Refining a minibinder against the J domain of HscB

A phenylalanine on one helix of the target lies where two helices and a loop of the binder come together. The target is the J domain of the co-chaperone protein HscB, and the binder is an 80-residue minibinder. None of these designs has been made or tested, so all structures and outcomes are computed predictions.

Target sequence: NYFTLFDLPRKFNIDKKLLSQNFYKLQLKFHPDLFINDSESKKKIILEKSIQINKGYKTLKNFLNRAIYFLCL

Starting binder: DLRREARRERRELRREILGVEYREIRRFFMGVMGDVLEIYLDPDSEDNPTDEEFILVSRLMRRRFRRRVREAREAEEAAQ

Structure prediction before any mutation:
Amino acid sequence: NYFTLFDLPRKFNIDKKLLSQNFYKLQLKFHPDLFINDSESKKKIILEKSIQINKGYKTLKNFLNRAIYFLCL
Amino acid sequence: DLRREARRERRELRREILGVEYREIRRFFMGVMGDVLEIYLDPDSEDNPTDEEFILVSRLMRRRFRRRVREAREAEEAAQ
């Protein structure tokens, strides 16, 4: 889940600075532009991970979206 | 008679199991509501939700709580 993805405690009241820091670290690791010359199968895996990272960040960053996500876990 | 007593004992056990599940569900949602309220009342919160957002989350929580309790009851009935 997104809390595990961003190395955060599973708690509704999150540390948003830590969320941003961990988002940046993940972006540096998994940005699709870093893998342009890799195999198509690897590029697909990296793209899927990048999408997951971006979707997770948008979800946890926003109070209402975080609540929707957290209450449905 | 013994059959009536057995039926009563099964109903009582079932009620006790549902009571435990209800209290666990309630504890979870009360915990989340506590966090939501803490954020809403904290002027230094980075979330800084609007009154509208707080109301929407409160409604969502009540709806999800009721659904979770209903699901627990239905699951217990199906196990009979």
């Amino acid at each position: 889940n997104y809390f595990t993805l961003f190395d955060l405690p599973r708690k509704f009241n999150i540390d948003k600075k830590l969320l941003s820091q961990n988002f940046y670290k993940l972006q540096l690791k998994f940005h699709p532009d870093l893998f342009i010359n890799d195999s198509e199968s690897k590029k697909k895996i990296i793209l899927e991970k990048s999408i997951q990272i971006n979707k997770g960040y948008k979800t946890l960053k926003n109070f209402l979206n975080r609540a929707i996500y957290f209450l449905c876990l | 008679d013994l059959r009536r007593e057995a039926r009563r004992e099964r109903r009582e056990l079932r009620r006790e199991i549902l009571g435990v599940e209800y209290r666990e569900i309630r504890r979870f949602f009360m915990g989340v509501m506590g966090d939501v309220l803490e954020i809403y009342l904290d002027p230094d919160s980075e979330d800084n939700p609007t009154d509208e957002e707080f109301i929407l989350v409160s409604r969502l929580m009540r709806r999800r709580f009721r659904r979770r309790v209903r699901e627990a009851r239905e699951a217990e009935e199906a196990a009979q």

That phenylalanine, the target's Phe63, forms a hydrophobic surface with Leu64, Ala67, Ile68, Phe70 and Leu71. Nearby, the target offers a loop bearing Phe12 and Asn13, and the positive charges of Lys16 and Arg66. Each step changes residues of the best binder so far, called the incumbent.

Step 1 changes Val32 to Thr in the binder's second helix and Arg64 to Tyr in its third. Both old residues touch the target's Leu71, and the valine also meets Phe70. As a variant of the starting design, this is predicted to be a stronger binder, and it becomes the incumbent. Thr32 lies against the target's Phe12 and Phe70, Tyr64 stays on Leu71, and the binder's Asp35 and Glu38 gain hydrogen bonds to the target's Asn13. A closer fit to the target loop may explain the gain, though neither change can take sole credit.

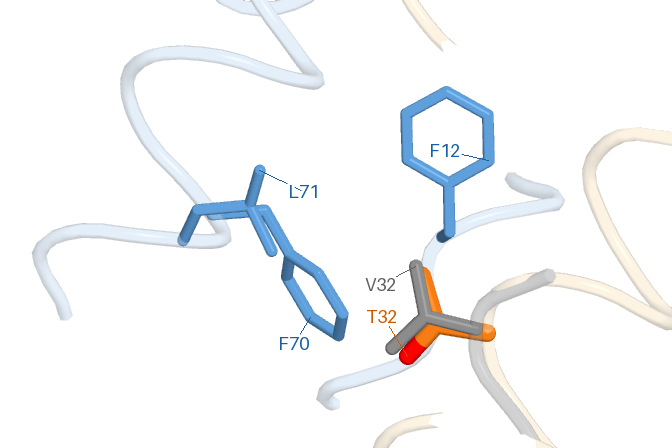
Val32 to Thr, with the old side chain in gray, the new one in orange, and the target's Phe12, Phe70 and Leu71 in blue. These views use one predicted model apiece and draw its polar contacts as dashes; the text follows the consensus of the predictions, so the two can differ.

Step 2 changes Glu53 to Tyr and Val57 to Ile in the third helix. Both old residues rest on the target's Phe63, with the valine also reaching Leu64 and Ala67. Relative to the incumbent, predicted affinity is sharply lowered. No reliable bound arrangement emerges, so crowding by the larger side chains is only a guess.

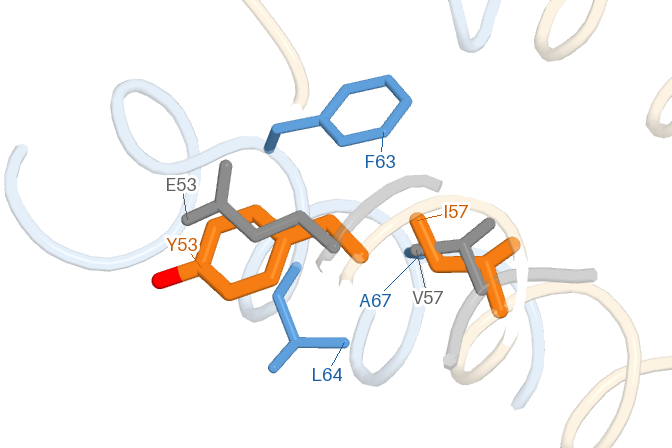
Val57 to Ile and Glu53 to Tyr, beside the target's Phe63, Leu64 and Ala67.

Step 3 changes Glu46 to Gln and Asp47 to Val in the binder's loop, plus Leu60 to Met and Tyr64 to Met. Glu46 hydrogen-bonds to the backbone of the target's Lys16, near the like charge of Asp15. Asp47 forms salt bridges with the target's Lys16 and Arg66, while the leucine and tyrosine lie by Leu71. With these changes, the complex is expected to be less stable. Val47 still touches the target's Phe63 and both methionines meet Leu71, but Gln46 makes little contact and the salt bridges are gone. Lost charge pairing is a likely cost.

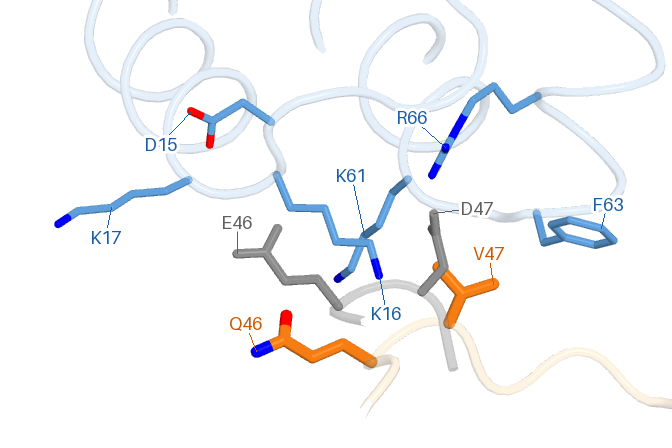
Asp47 to Val and Glu46 to Gln, near the target's Asp15, Lys16, Phe63 and Arg66.

Step 4 changes Ile39 to His in the second helix and Leu56 to Trp in the third. The isoleucine spans the target's Phe12, Asn13 and Phe63, and the leucine covers Leu64. Applied to the incumbent, the pair is predicted to be detrimental to binding. Trp56 adds contact with the target's Ile68, but the histidine, while hydrogen-bonding to Asn13, leaves both phenylalanines. A polar bond seems a poor exchange for that hydrophobic bridge.

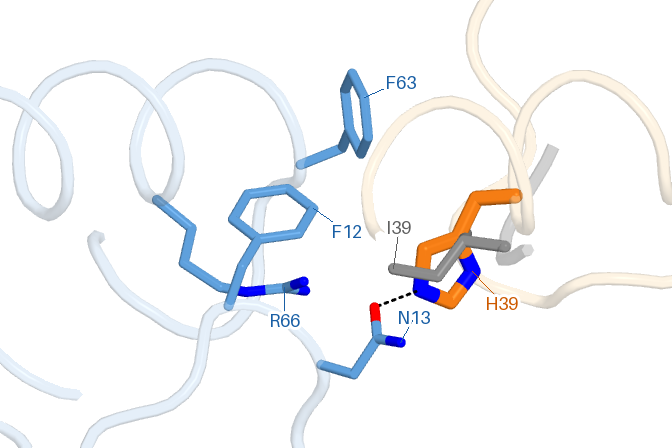
Ile39 to His, among the target's Phe12, Asn13, Phe63 and Arg66.

Step 5 changes Glu46 to Asn and Glu53 to Met, replacing acids that touch the target's Lys16 and Phe63 respectively. For this variant, the computed strength of binding shrinks greatly. The binder cannot be placed with confidence, though losing negative charge near a positive part of the target may contribute.

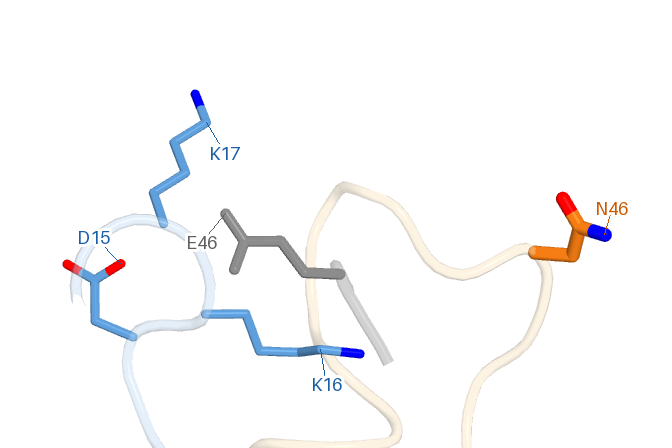
Glu46 to Asn, laid onto the earlier design's pose, with the target's Asp15, Lys16 and Lys17.

Step 6 changes Asp47 to Asn and Phe54 to Asn. The aspartate pairs with the target's Lys16 and Arg66, while the phenylalanine, in the third helix, only grazes Phe63. Relative to the incumbent, these changes make the predicted interaction much weaker, with no dependable pose. Asparagine resembles aspartate in shape but cannot form a salt bridge, and removing an aromatic ring might also unsettle the binder's own packing.

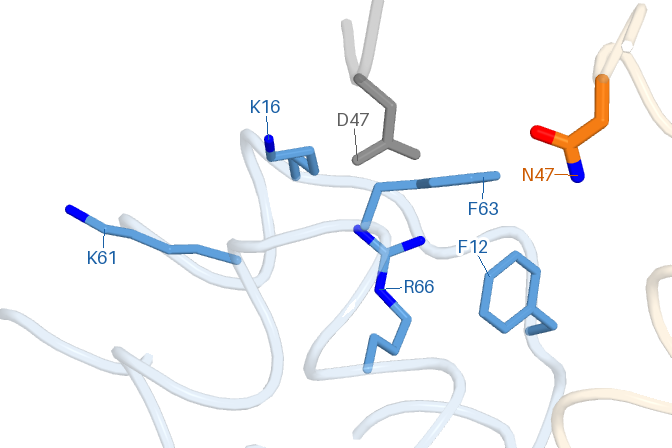
Asp47 to Asn, overlaid on the earlier design's pose, with the target's Lys16, Phe63 and Arg66.

Step 7 changes Val36 to Met, Glu38 to Asp, Glu46 to Asp and Phe54 to Leu. In that order, the old residues meet the target's Phe12, Asn13, Lys16 and, faintly, Phe63. This variant of the incumbent is modelled as a weaker binder. Met36 and Asp46 keep their partners and Leu54 settles against the target's Phe63, but the shorter Asp38 loses its hydrogen bond. These modest shifts do not single out a cause.

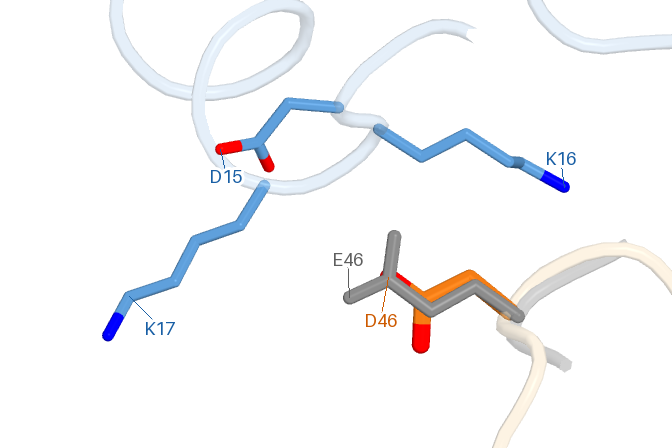
Glu46 to Asp, beside the target's Asp15, Lys16 and Lys17.

For step 8, consider Arg23 to Pro, Thr32 to Val, Glu46 to Asp and Tyr64 to Met. The arginine has no lasting target contact, the threonine touches the target's Phe12 and Phe70, the glutamate Lys16, and the tyrosine Leu71. Relative to the incumbent, predicted affinity is lowered. Val32 loses the target's Phe12, Asp46 keeps only a backbone hydrogen bond, and Met64 makes scant contact. Proline may also strain the second helix, since it cannot donate a backbone hydrogen bond.

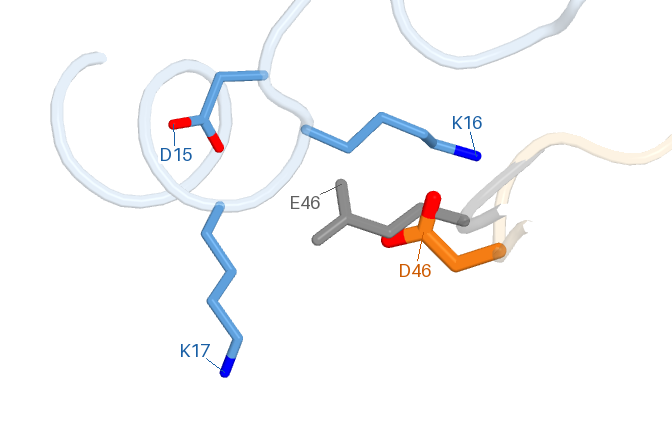
Glu46 to Asp in this variant, with the target's Asp15, Lys16 and Lys17.

Step 9 changes Met33 to Leu and Glu46 to Asp. The methionine, in the second helix, has no steady target partner, while the glutamate sits against the target's Lys16 and close to Asp15. Assuming the binder acquires both changes, the complex is predicted to be more stable, and both are carried forward. Leu33 stays off the target, Asp46 touches the target's Lys16, and the binder's Leu60 and Tyr64 gain contact with the target's Leu71 and Cys72 respectively. The shorter acid may ease charge repulsion, and leucine may improve internal packing. Asp46 also appears in two rejected variants, so its companions evidently matter.

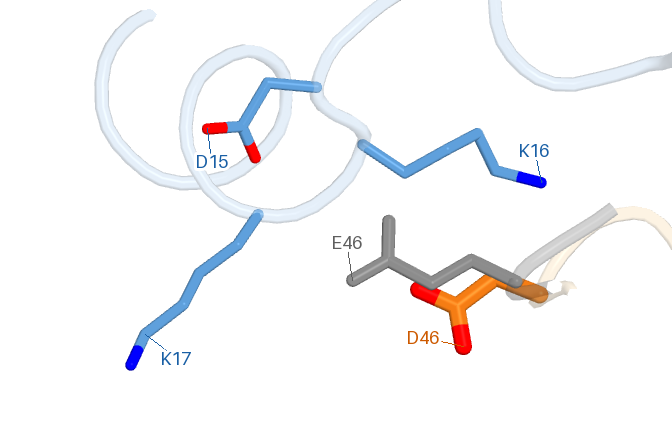
Glu46 to Asp, shown against the target's Asp15, Lys16 and Lys17.

Step 10 changes Ile17 to Leu in the first helix and Ile25 to Val in the second. Neither isoleucine consistently touches the target. Applied to the new incumbent, the pair is predicted to be detrimental to binding. The replacements also stay clear, and the binder's Phe29 gains contact with the target's Leu71, so the contacts do not explain the loss.

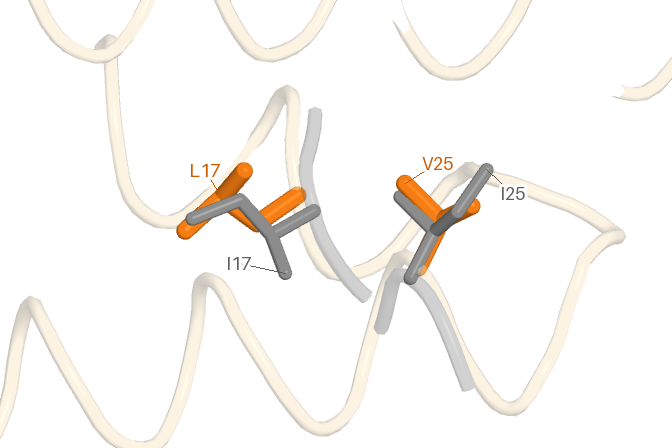
Ile17 to Leu and Ile25 to Val, with no target residue close enough to draw.

Step 11 changes Glu53 to Val and Ser58 to Leu in the third helix. The glutamate leans on the target's Phe63, whereas the serine has no regular target contact. For this variant, the expected strength of binding falls steeply, and its placement is uncertain. Every replacement of Glu53 has now accompanied such a result, which suggests that it matters, although it is never changed alone.

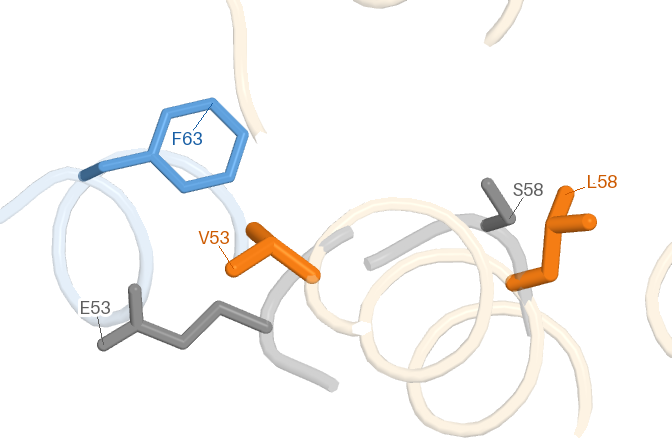
Glu53 to Val and Ser58 to Leu, with the target's Phe63.

Step 12 changes Glu38 to Met and Leu56 to Pro. The glutamate hydrogen-bonds to the target's Asn13, and the leucine now only brushes the target's Leu64. Relative to the incumbent, the changes make the modelled interaction far weaker. Both new residues hardly reach the target, and the binder's Asp47 and Glu53 come away from the target's Phe63. Distortion of the third helix by proline is a plausible cause.

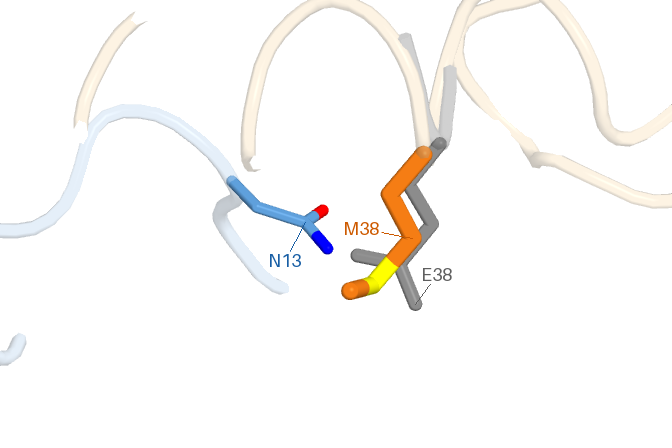
Glu38 to Met, next to the target's Asn13.

Step 13 changes Asp35 to Asn, Asp47 to Gln, Pro49 to Asp and Leu60 to Ile. Asp35 hydrogen-bonds to the target's backbone at Phe12 and Asn13, and Asp47 supplies the salt bridges. The loop proline rests on the target's Phe63, and the leucine on Ile68 and Leu71. As a variant of the incumbent, this is predicted to be a much weaker binder. There is no trustworthy pose to inspect, but lost salt bridges and a new charge beside an aromatic ring are reasonable suspects.

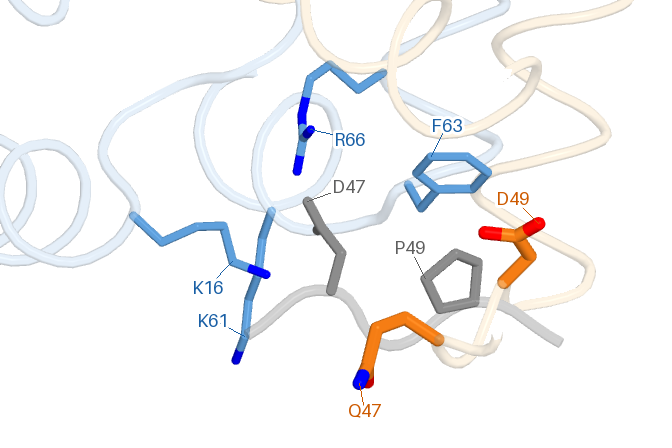
Asp47 to Gln and Pro49 to Asp, laid onto the earlier design's pose, near the target's Lys16, Phe63 and Arg66.

For step 14, consider Leu60 to Ala and Tyr64 to Glu. Between them, the old residues cover the target's Ile68, Leu71 and Cys72. Predicted affinity is neither appreciably raised nor lowered, and the incumbent stays. Both replacements merely skim the target's Leu71, whose backbone gains a hydrogen bond from the binder's Arg68. Either that bond compensates, or packing at this end contributes little.

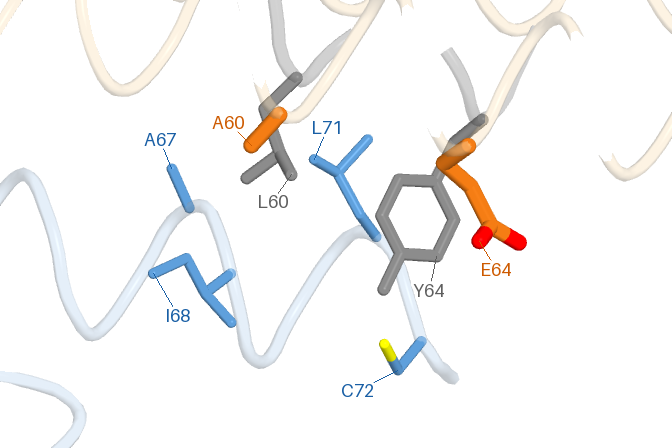
Leu60 to Ala and Tyr64 to Glu, facing the target's Ala67, Ile68, Leu71 and Cys72.

Step 15 changes Asp35 to Glu, Asp47 to Asn, Pro49 to Leu and Tyr64 to Phe. On the target, the first aspartate holds Phe12 and Asn13, the second Lys16 and Arg66, the proline Phe63, and the tyrosine Leu71 and Cys72. With these changes, the complex is expected to be far less stable. Glu35, Leu49 and Phe64 preserve their predecessors' contacts, but Asn47 trades the salt bridges for a hydrogen bond to the target's Asn13, and the binder's Ile39 slips off the target's Phe63. The missing charge again looks costly.

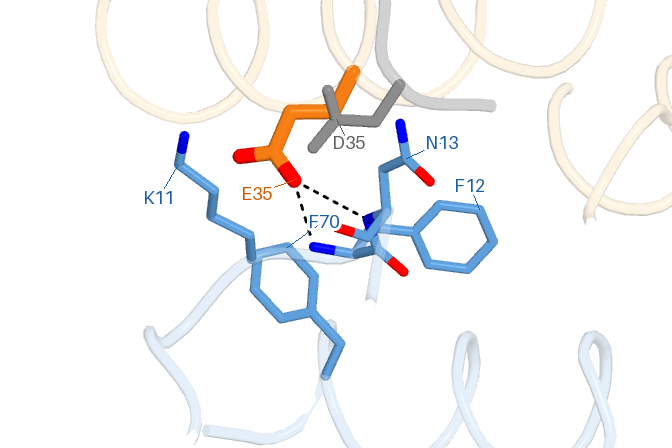
Asp35 to Glu, with the target's Lys11, Phe12, Asn13 and Phe70.

Step 16 changes Val57 to Asp and Leu60 to Phe. The valine nestles among the target's Phe63, Leu64 and Ala67, and the leucine lies on Ile68 and Leu71. For this variant, the predicted strength of binding shrinks drastically, and no convincing complex emerges. Burying a charge against a hydrophobic surface is probably expensive, and the bulkier ring may add to the problem.

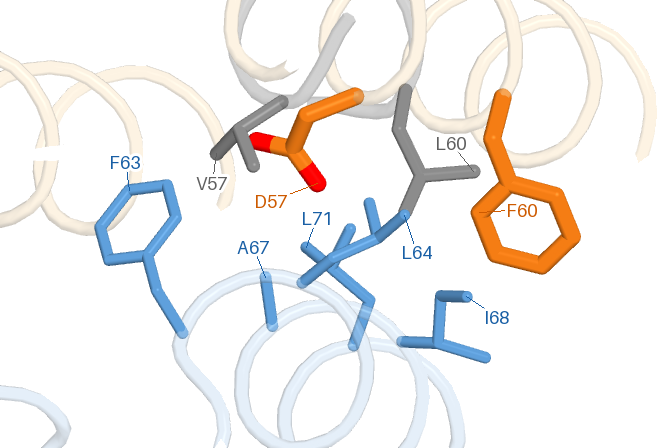
Val57 to Asp and Leu60 to Phe, along the target's Phe63, Leu64, Ala67, Ile68 and Leu71.

Step 17 changes Glu21 to Arg, Glu38 to Ala, Asp47 to Glu and Tyr64 to Met. Glu21 sits in a loop without steady target contact, and Glu38 bonds to the target's Asn13. The aspartate meets the target's Lys16, Arg66 and Phe63, and the tyrosine Leu71 and Cys72. Relative to the incumbent, the changes make the predicted interaction stronger, and all are kept. Glu47 retains only the salt bridge to the target's Arg66, Ala38 and Met64 make little contact, and Arg21 stays off the target. The thinner contacts do not explain the gain, but they suggest that pairing with the target's Lys16 is dispensable when the bridge to Arg66 remains.

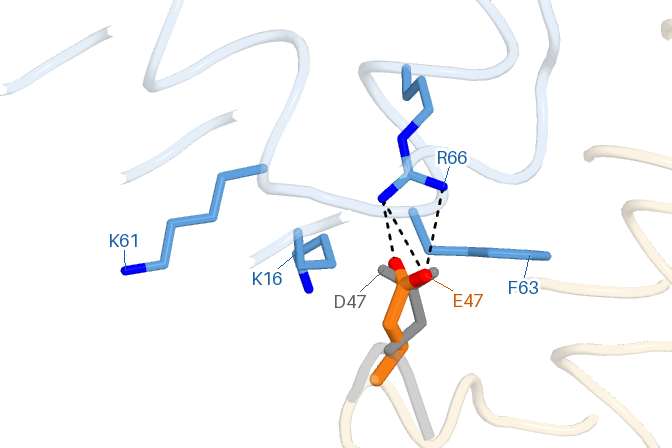
Asp47 to Glu, near the target's Lys16, Lys61, Phe63 and Arg66.

This incumbent is the best design overall and is predicted to bind far better than the start, with a confidently modelled interface. It carries Glu21 to Arg, Val32 to Thr, Met33 to Leu, Glu38 to Ala, Glu46 to Asp, Asp47 to Glu and Arg64 to Met.

Final binder: DLRREARRERRELRREILGVRYREIRRFFMGTLGDVLAIYLDPDSDENPTDEEFILVSRLMRRMFRRRVREAREAEEAAQ

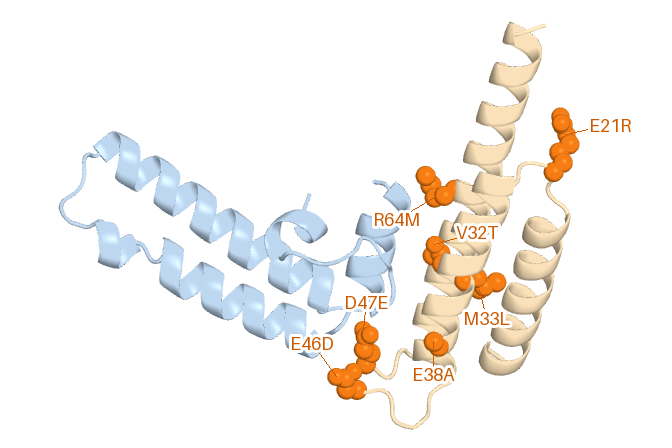
The final complex, with the target in pale blue, the binder in pale orange, and side chains that differ from the start as orange spheres.

Because every step combines changes, lessons about single positions are inferences. The predictions favor a binder that surrounds the target's Phe63 with compact hydrophobic side chains, here Val36, Ile39, Pro49 and Val57, and keeps Glu53 alongside. They also favor an acid, Asp or Glu, at binder position 47 to pair with the target's Arg66. At the target's loop, the favored design uses Val36 and Ile39 to cover Phe12, and Asp35 to engage the target's Lys11 and Asn13 backbone. The binder's Phe28 and Thr32 cover the target's Phe70, while its Leu56, Leu60 and Met61 line the target's Leu64, Ile68 and Leu71.

Binder positions 38, 60 and 64 appear more forgiving. The predictions argue against neutralizing position 47, replacing Glu53, putting polar or charged groups at positions 39, 49 or 57, and introducing proline into the binder's helices.